# Reading a minibinder's interface with an Achromobacter antitoxin

The surface this binder covers runs from a helix across a strand and several loops, mixing charged, polar and nonpolar side chains. It belongs to our target, an addiction module antitoxin from Achromobacter.

Target sequence: MLDVSWLQTAADDLAGIISYIAERSPQAARDLRQRIDNAVLSLARHPCRYRTGRVSGTRECVVHPNYVVVYRVTALAIEVVNIVHARREYPP

Starting minibinder, 87 residues: NSEEEERDWDLYQAIIEEFGDVVEESESVEELKRRVEEVIKKYNPEASAEVTKEGDSVLVVLRSKSGRILKIRLDLTKKEIDIEEFV

Predicted starting complex, target first:
Amino acid sequence: MLDVSWLQTAADDLAGIISYIAERSPQAARDLRQRIDNAVLSLARHPCRYRTGRVSGTRECVVHPNYVVVYRVTALAIEVVNIVHARREYPP
Amino acid sequence: NSEEEERDWDLYQAIIEEFGDVVEESESVEELKRRVEEVIKKYNPEASAEVTKEGDSVLVVLRSKSGRILKIRLDLTKKEIDIEEFV
Repeated sequence: MLDVSWLQTAADDLAGIISYIAERSPQAARDLRQRIDNAVLSLARHPCRYRTGRVSGTRECVVHPNYVVVYRVTALAIEVVNIVHARREYPP
Repeated sequence: NSEEEERDWDLYQAIIEEFGDVVEESESVEELKRRVEEVIKKYNPEASAEVTKEGDSVLVVLRSKSGRILKIRLDLTKKEIDIEEFV
């Protein structure tokens, strides 16, 4: 099982998404955060399960109809690079 | 509503996790298709599901009661899952 590392970009993405949802439903925000956390733990067990991403060197894990975790696999870790909105253009 | 959306996603997460195991374990596309169908039946007997073989892949289209569409490709050669559509 690989270690998990969050790049600052992904941490910022997560905070923004969770804050946006929490303004409307604190419960939905907590639920999404838990799903993202669980999905990232699953990536650590199965780092190559999801297809390679649009950005070279990354893979993409859909964690919600609206959100995708963009991550990299290194020898020692899963690096979470971004969390992007699934229906917006990516990369911009 | 957001509670219904969350229940739908819980279901699909469970299915997707099992699909990951099935694609890693299956030795043929025929076995992959059969096991994919078994997972779908296990978790969502009310879902409308289409499962088709496409070369070394199995394509699954799930339509929920709430109208959400999920397209998943399981690639036997790469041992990968691609969620091609979720609307």

All structures and binding effects here are computed rather than measured, so they may be mistaken. Each candidate makes substitutions in the incumbent, the best binder design so far.

## Candidate 1

Is complex formation favoured or disfavoured by changing serine 2 to phenylalanine and isoleucine 81 to phenylalanine?

Result: Strongly disfavoured, by prediction.

Binder Ser2 has no steady contact, but Ile81 pairs its backbone with target Arg49 and Arg51 and rests against Arg49 and Tyr50. The candidate cannot be placed reliably. A ring at 81 may crowd that pairing, though either substitution could be responsible.

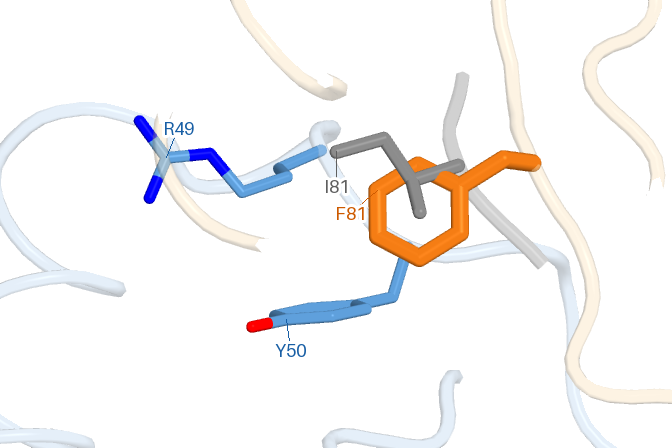
Isoleucine 81 to phenylalanine beside target Arg49 and Tyr50, with the old side chain gray, the new one orange and target residues blue. Dashes in these pictures mark polar contacts in a single prediction; a bond that most other predictions lack is treated as absent in the text.

## Candidate 2

If we change glycine 20 to glutamate, arginine 68 to tryptophan and aspartate 82 to glutamate, does binding suffer?

Result: Yes, predicted binding suffers badly.

Binder Asp82 forms a salt bridge with target Arg51, while Gly20 and Arg68 only graze the target. No dependable complex emerges. Glutamate preserves the charge at 82, so extra length there, or bulk at the other sites, may be the difficulty.

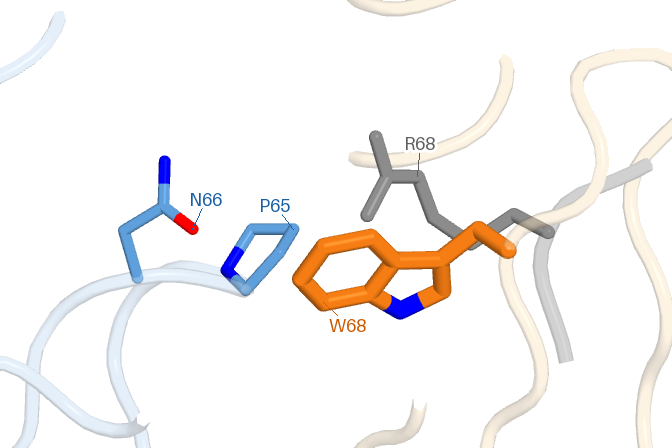
Arginine 68 to tryptophan, overlaid on the incumbent's pose near target Pro65 and Asn66.

## Candidate 3

Should we expect glycine 20 to tyrosine and glutamate 24 to isoleucine to boost binding?

Result: No, expect a decline.

Target Arg49 brushes binder Gly20 and forms a salt bridge with binder Glu24. The new arrangement is uncertain, but isoleucine cannot supply that charge, and tyrosine may obstruct the arginine.

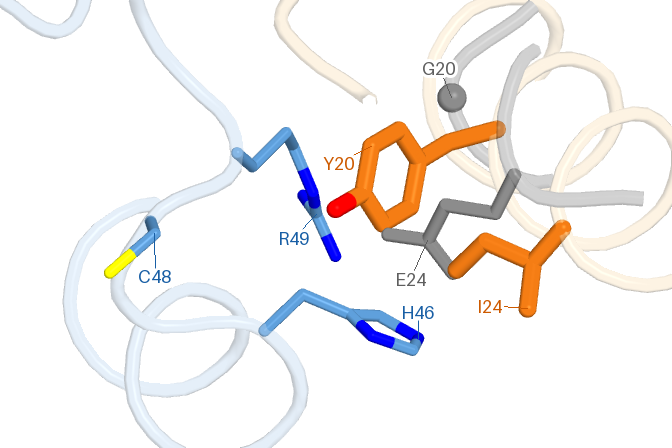
Glycine 20 to tyrosine and glutamate 24 to isoleucine, with target His46, Cys48 and Arg49.

## Candidate 4

Do glutamate 6 to histidine, glutamate 17 to serine and arginine 68 to glutamate favour or disfavour the complex?

Result: They heavily disfavour it in the model, and the starting design remains the incumbent.

On the binder's first helix, Glu6 pairs with target Arg35, and Glu17 with target Arg49 and Ser42. Binder Arg68 scarcely reaches target Pro65. Removing acids that face arginines plausibly explains why no convincing complex appears.

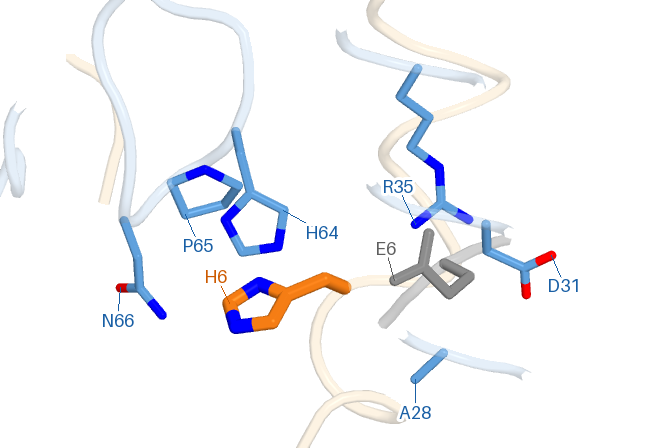
Glutamate 6 to histidine among target Ala28, Asp31, Arg35, His64, Pro65 and Asn66.

## Candidate 5

Would binding suffer with serine 2 to tyrosine, glutamine 13 to glutamate and glutamate 85 to isoleucine?

Result: No, predicted binding improves, and this becomes the incumbent.

These positions start with little or no contact. Now binder Tyr2 lies against target Ala28 and hydrogen-bonds to Asp31, binder Glu13 forms a salt bridge with target Arg35, and Ile85, on the binder's fourth strand, meets the nonpolar ring of target Pro65. Any of these may help, and together they seem to outweigh losses such as binder Glu17's hydrogen bond to target Ser42.

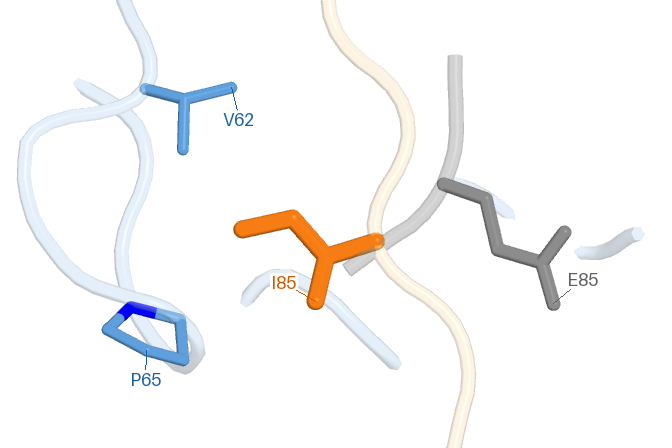
Glutamate 85 to isoleucine, with target Val62 and Pro65.

## Candidate 6

Should we expect a boost from tryptophan 9 to leucine and valine 61 to isoleucine?

Result: Yes, a boost is predicted, and both substitutions carry forward.

Binder Trp9 touches target Arg35 and Val62 through Pro65, hydrogen-bonding to the Val63 backbone. Leucine keeps only the Arg35 and Pro65 packing, and binder position 61 stays off the interface. Meanwhile binder Glu17 gains target Ser42 and Arg45. Perhaps the smaller residue lets the helix settle differently, although the local contacts alone do not explain the gain.

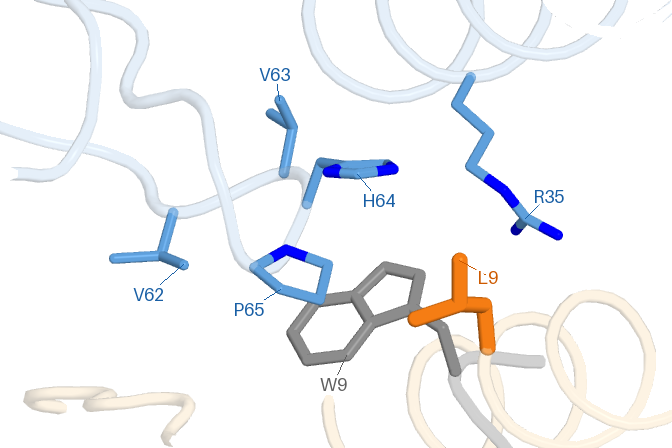
Tryptophan 9 to leucine, with target Arg35 and Val62 through Pro65.

## Candidate 7

Is the complex favoured or disfavoured by tyrosine 2 to histidine and isoleucine 16 to phenylalanine?

Result: Sharply disfavoured, the prediction says.

Histidine may fail to reproduce binder Tyr2's contacts with target Ala28 and Asp31. Binder Ile16 just reaches target Tyr50, where phenylalanine might be too large. Without a trustworthy structure, both ideas remain conjecture.

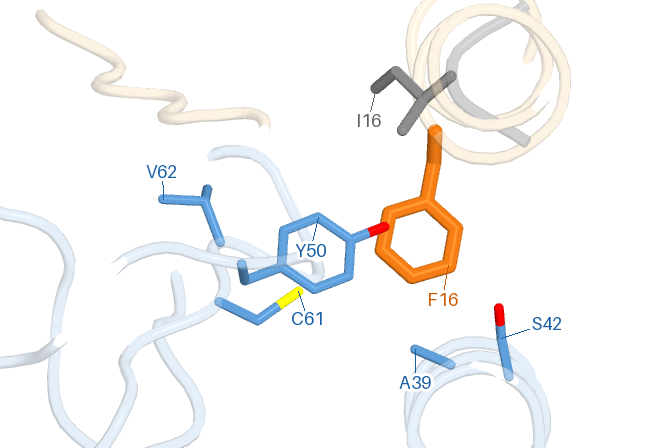
Isoleucine 16 to phenylalanine near target Ser42, Tyr50 and Val62.

## Candidate 8

If we change arginine 68 to tyrosine and glutamate 80 to lysine, does binding suffer?

Result: Yes, modelled binding falls steeply.

Binder Arg68 leans on target Pro65, and binder Glu80 pairs with target Arg59. The candidate's placement is unresolved, but reversing the charge at 80 probably turns attraction into repulsion.

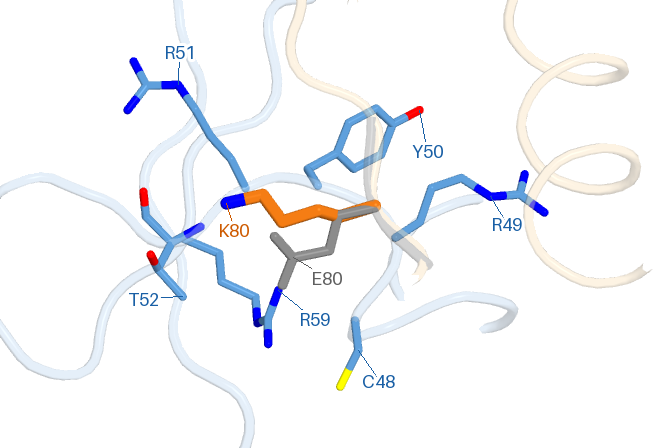
Glutamate 80 to lysine, overlaid on the incumbent's pose near target Arg49, Arg51 and Arg59.

## Candidate 9

Should glutamate 17 to tyrosine and glycine 20 to tyrosine strengthen binding?

Result: No, expect a large decline.

Binder Glu17 engages target Ser42, Arg45 and Arg49, with binder Gly20 close by. Tyrosines remove charge and add bulk at this basic patch, which may be why no clear binding arrangement is found.

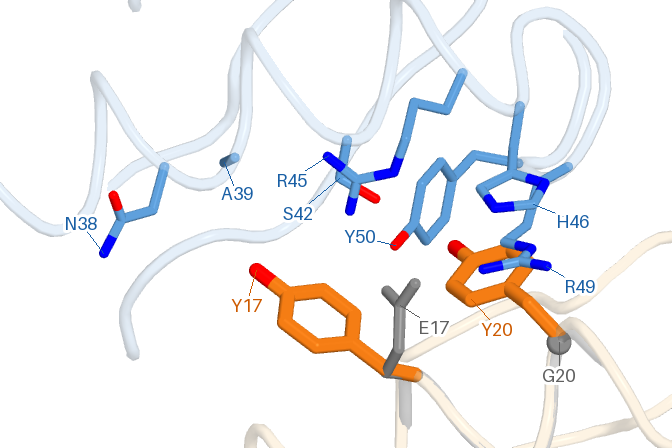
Glutamate 17 and glycine 20 to tyrosine, overlaid on the incumbent's pose near target Ser42, Arg45, Arg49 and Tyr50.

## Candidate 10

Do leucine 9 to tryptophan and arginine 68 to serine favour or disfavour complex formation?

Result: They are predicted to disfavour it greatly.

Binder Trp9 recovers its broad contact with target Val62 through Pro65, hydrogen bond included, while binder Ser68 loses the arginine's contact with target Pro65. We cannot separate the effects, but as in candidate 6, the design with leucine fares better despite touching less at that position.

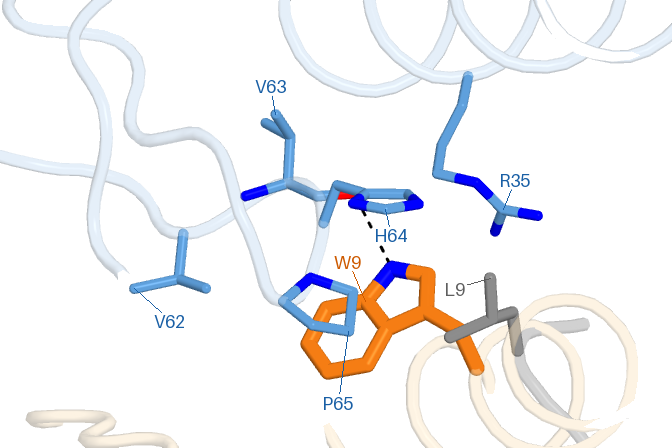
Leucine 9 to tryptophan, with target Arg35 and Val62 through Pro65.

## Candidate 11

Would binding suffer from glutamate 17 to glutamine, glutamate 24 to alanine and isoleucine 83 to valine?

Result: Yes, severely, by computation.

Binder Glu17 and Glu24 both pair with target Arg49, and binder Ile83 nestles against target Tyr50 and Val62. The new contacts cannot be read reliably. Neutralising the acids is a likely cost, and valine may also fit less well.

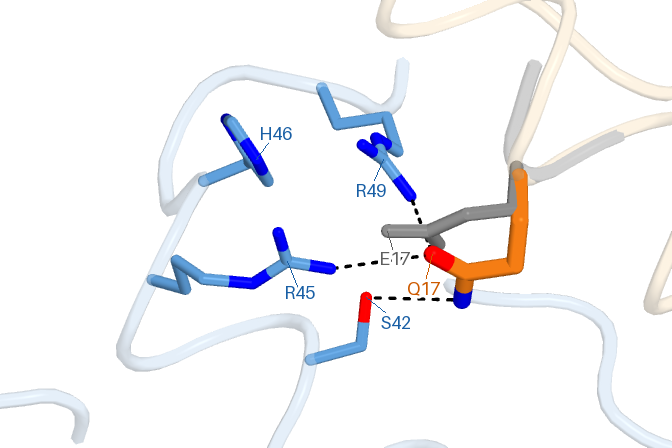
Glutamate 17 to glutamine, with target Ser42, Arg45, His46 and Arg49.

## Candidate 12

Can we expect a boost from lysine 79 to arginine and aspartate 82 to proline?

Result: No, expect a steep drop.

Binder Lys79 only skims the target, whereas Asp82 pairs with target Arg51. Proline removes that charge and may distort the backbone pairing of neighbouring binder Ile81, though we have no credible complex to inspect.

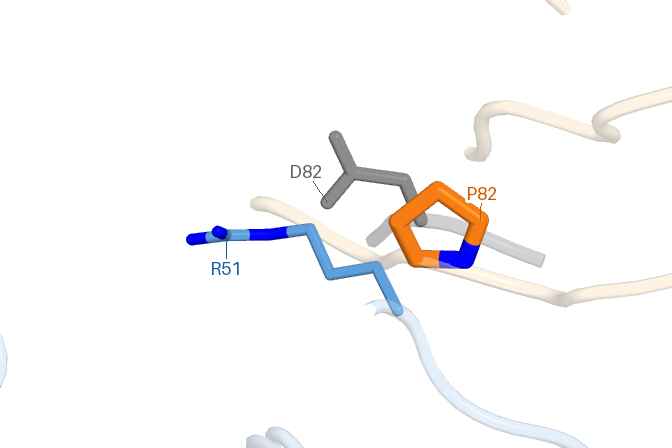
Aspartate 82 to proline, overlaid on the incumbent's pose beside target Arg51.

## Candidate 13

Is association favoured or disfavoured by aspartate 21 to isoleucine and isoleucine 83 to threonine?

Result: Strongly disfavoured in the model.

The binder gives up Asp21's salt bridge to target Arg49 and puts a hydroxyl where its Ile83 meets target Tyr50 and Val62. Either mismatch could account for the lack of a settled placement.

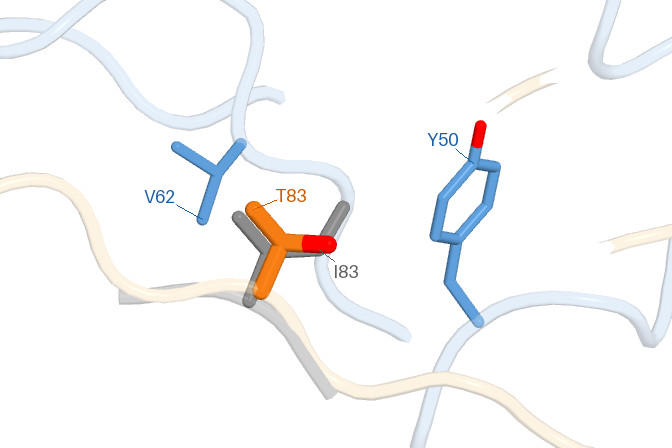
Isoleucine 83 to threonine, overlaid on the incumbent's pose beside target Tyr50 and Val62.

## Candidate 14

If we change the binder's arginine 35 to lysine and isoleucine 83 to proline, does binding suffer?

Result: No, computed binding improves, giving a new incumbent.

Position 35, on the binder's second helix, makes no steady contact either way. Binder Pro83 keeps target Tyr50 but releases Val62. Elsewhere binder Ile16 now presses against target Tyr50, Phe86 reaches target Pro92, and Leu9 replaces Glu6 in a backbone hydrogen bond with target Arg35, while binder Arg68 loses its packing against target Pro65. Proline may fix a useful strand shape, but its effect is not isolated.

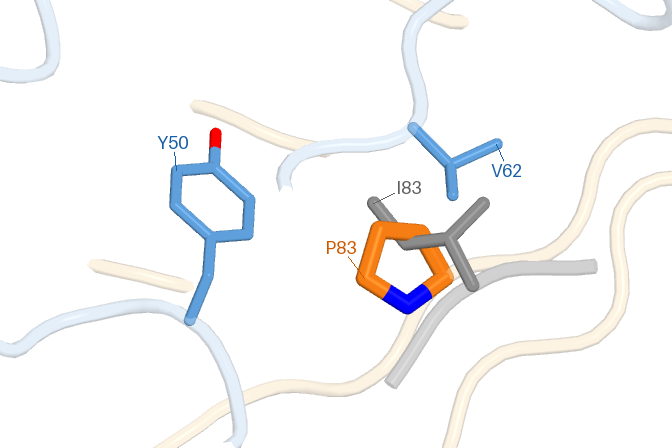
Isoleucine 83 to proline, with target Tyr50 and Val62.

## Candidate 15

Should we expect tyrosine 2 to leucine, glutamate 6 to serine and glycine 20 to lysine to boost binding?

Result: No, expect a major decline.

Leucine cannot make binder Tyr2's hydrogen bond to target Asp31. Serine removes binder Glu6's unfavourable charge near that aspartate, but also its salt bridge to target Arg35. Lysine may repel target Arg49. The modelled complex is too uncertain to apportion blame.

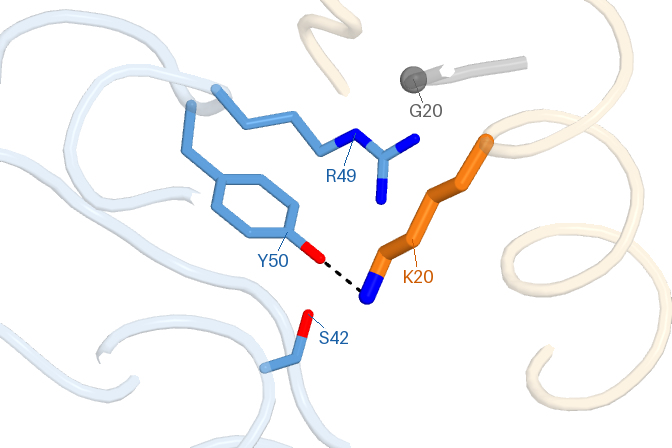
Glycine 20 to lysine, with target Ser42, Arg49 and Tyr50.

## Candidate 16

Is complex formation favoured or disfavoured by glutamate 17 to aspartate and isoleucine 81 to leucine?

Result: Neither; predicted binding is about the same, and the incumbent stays.

Binder Asp17 retains the salt bridge to target Arg49 but loses Ser42. Binder Leu81 preserves isoleucine's backbone pairing and packing. Charge at 17 and aliphatic character at 81 appear to matter more than exact shape.

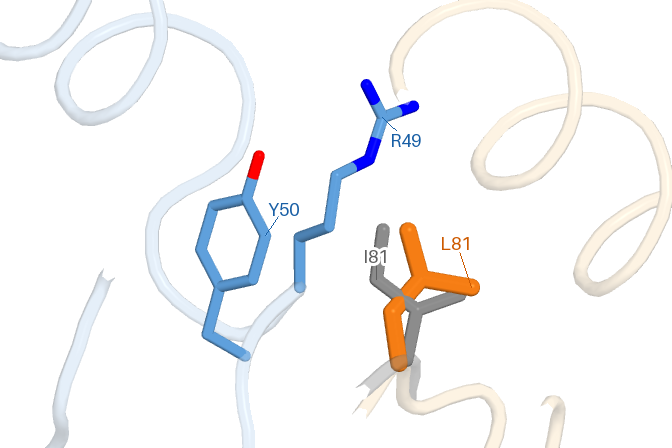
Isoleucine 81 to leucine, with target Arg49 and Tyr50.

## Candidate 17

Would binding suffer with lysine 79 to isoleucine and valine 87 to threonine?

Result: Yes, a large loss is predicted.

The binder's terminal Val87 lies against target Pro65 and Glu89 and pairs its backbone with Arg88. Threonine is similar in size, so its polarity may be unwelcome. Binder Lys79 hardly contacts the target, yet could matter to the fold. No reliable structure settles the question.

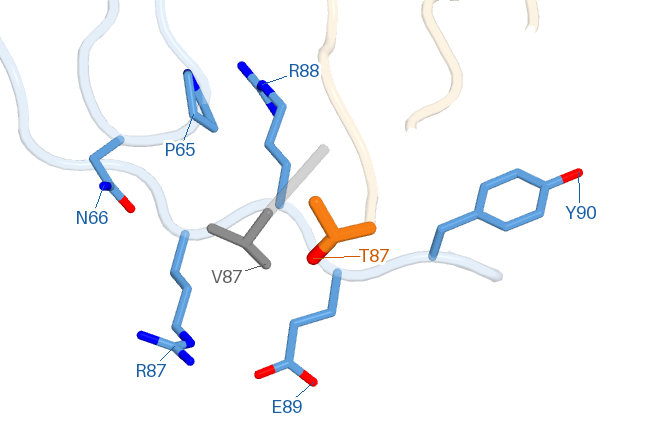
Valine 87 to threonine, overlaid on the incumbent's pose near target Pro65, Arg88 and Glu89.

## Candidate 18

Should we expect a boost from aspartate 10 to asparagine, glutamate 24 to methionine and isoleucine 85 to lysine?

Result: No, expect much weaker binding.

At binder position 10, the salt bridge to target Arg35 becomes a hydrogen bond. Binder Met24 loses target Arg49, and binder Lys85 loses target Pro65. Fresh packing by binder Pro83 and Phe86 apparently cannot compensate.

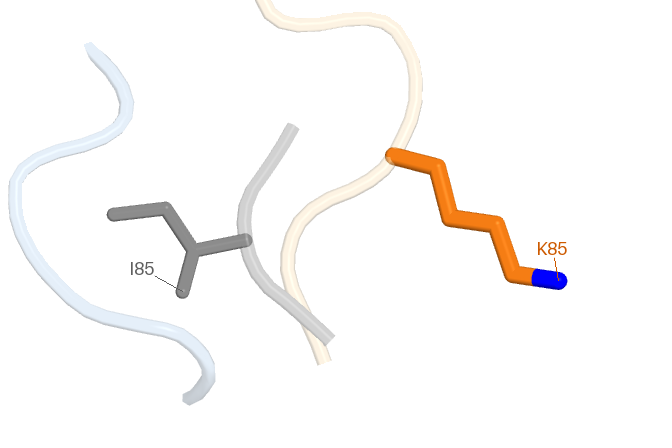
Isoleucine 85 to lysine, with the incumbent overlaid on the new pose and no target residue near enough to draw.

## What this target wants

The best design is candidate 14, which also carries the substitutions of candidates 5 and 6. Its interface is confidently modelled, and its predicted binding is far better than the starting design's.

Final sequence: NYEEEERDLDLYEAIIEEFGDVVEESESVEELKRKVEEVIKKYNPEASAEVTKEGDSVLVILRSKSGRILKIRLDLTKKEIDPEIFV

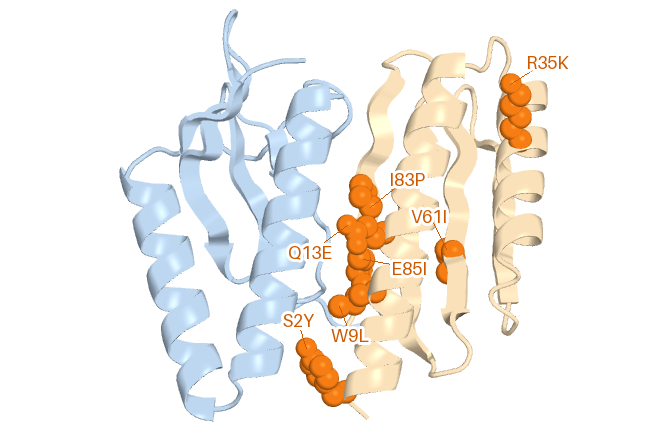
The final complex, with the target pale blue, the binder pale orange and side chains that differ from the start as orange spheres.

Because substitutions always arrive together, preferences at single positions are inferences. The predictions favour an acidic face on the binder's first helix: positions 6, 10 and 13 facing target Arg35, and 17, 21 and 24 facing target Arg49. On the binder's fourth strand, they favour acids at 80 and 82 for target Arg59 and Arg51, flanking an isoleucine or leucine at 81 whose backbone pairs with the target.

Around these charges, they favour well-fitted packing: binder Tyr2 against the target helix, Leu9, Ile85 and Val87 around target Pro65, Ile16 and Pro83 against target Tyr50, and Phe86 along the target's tail.

They argue against neutralising or reversing the interface acids, placing large side chains at binder position 20 or rings at 16 and 81, and making 83, 85 or 87 polar. Position 9 adds a caution: a side chain that touches more of the target need not give better predicted binding.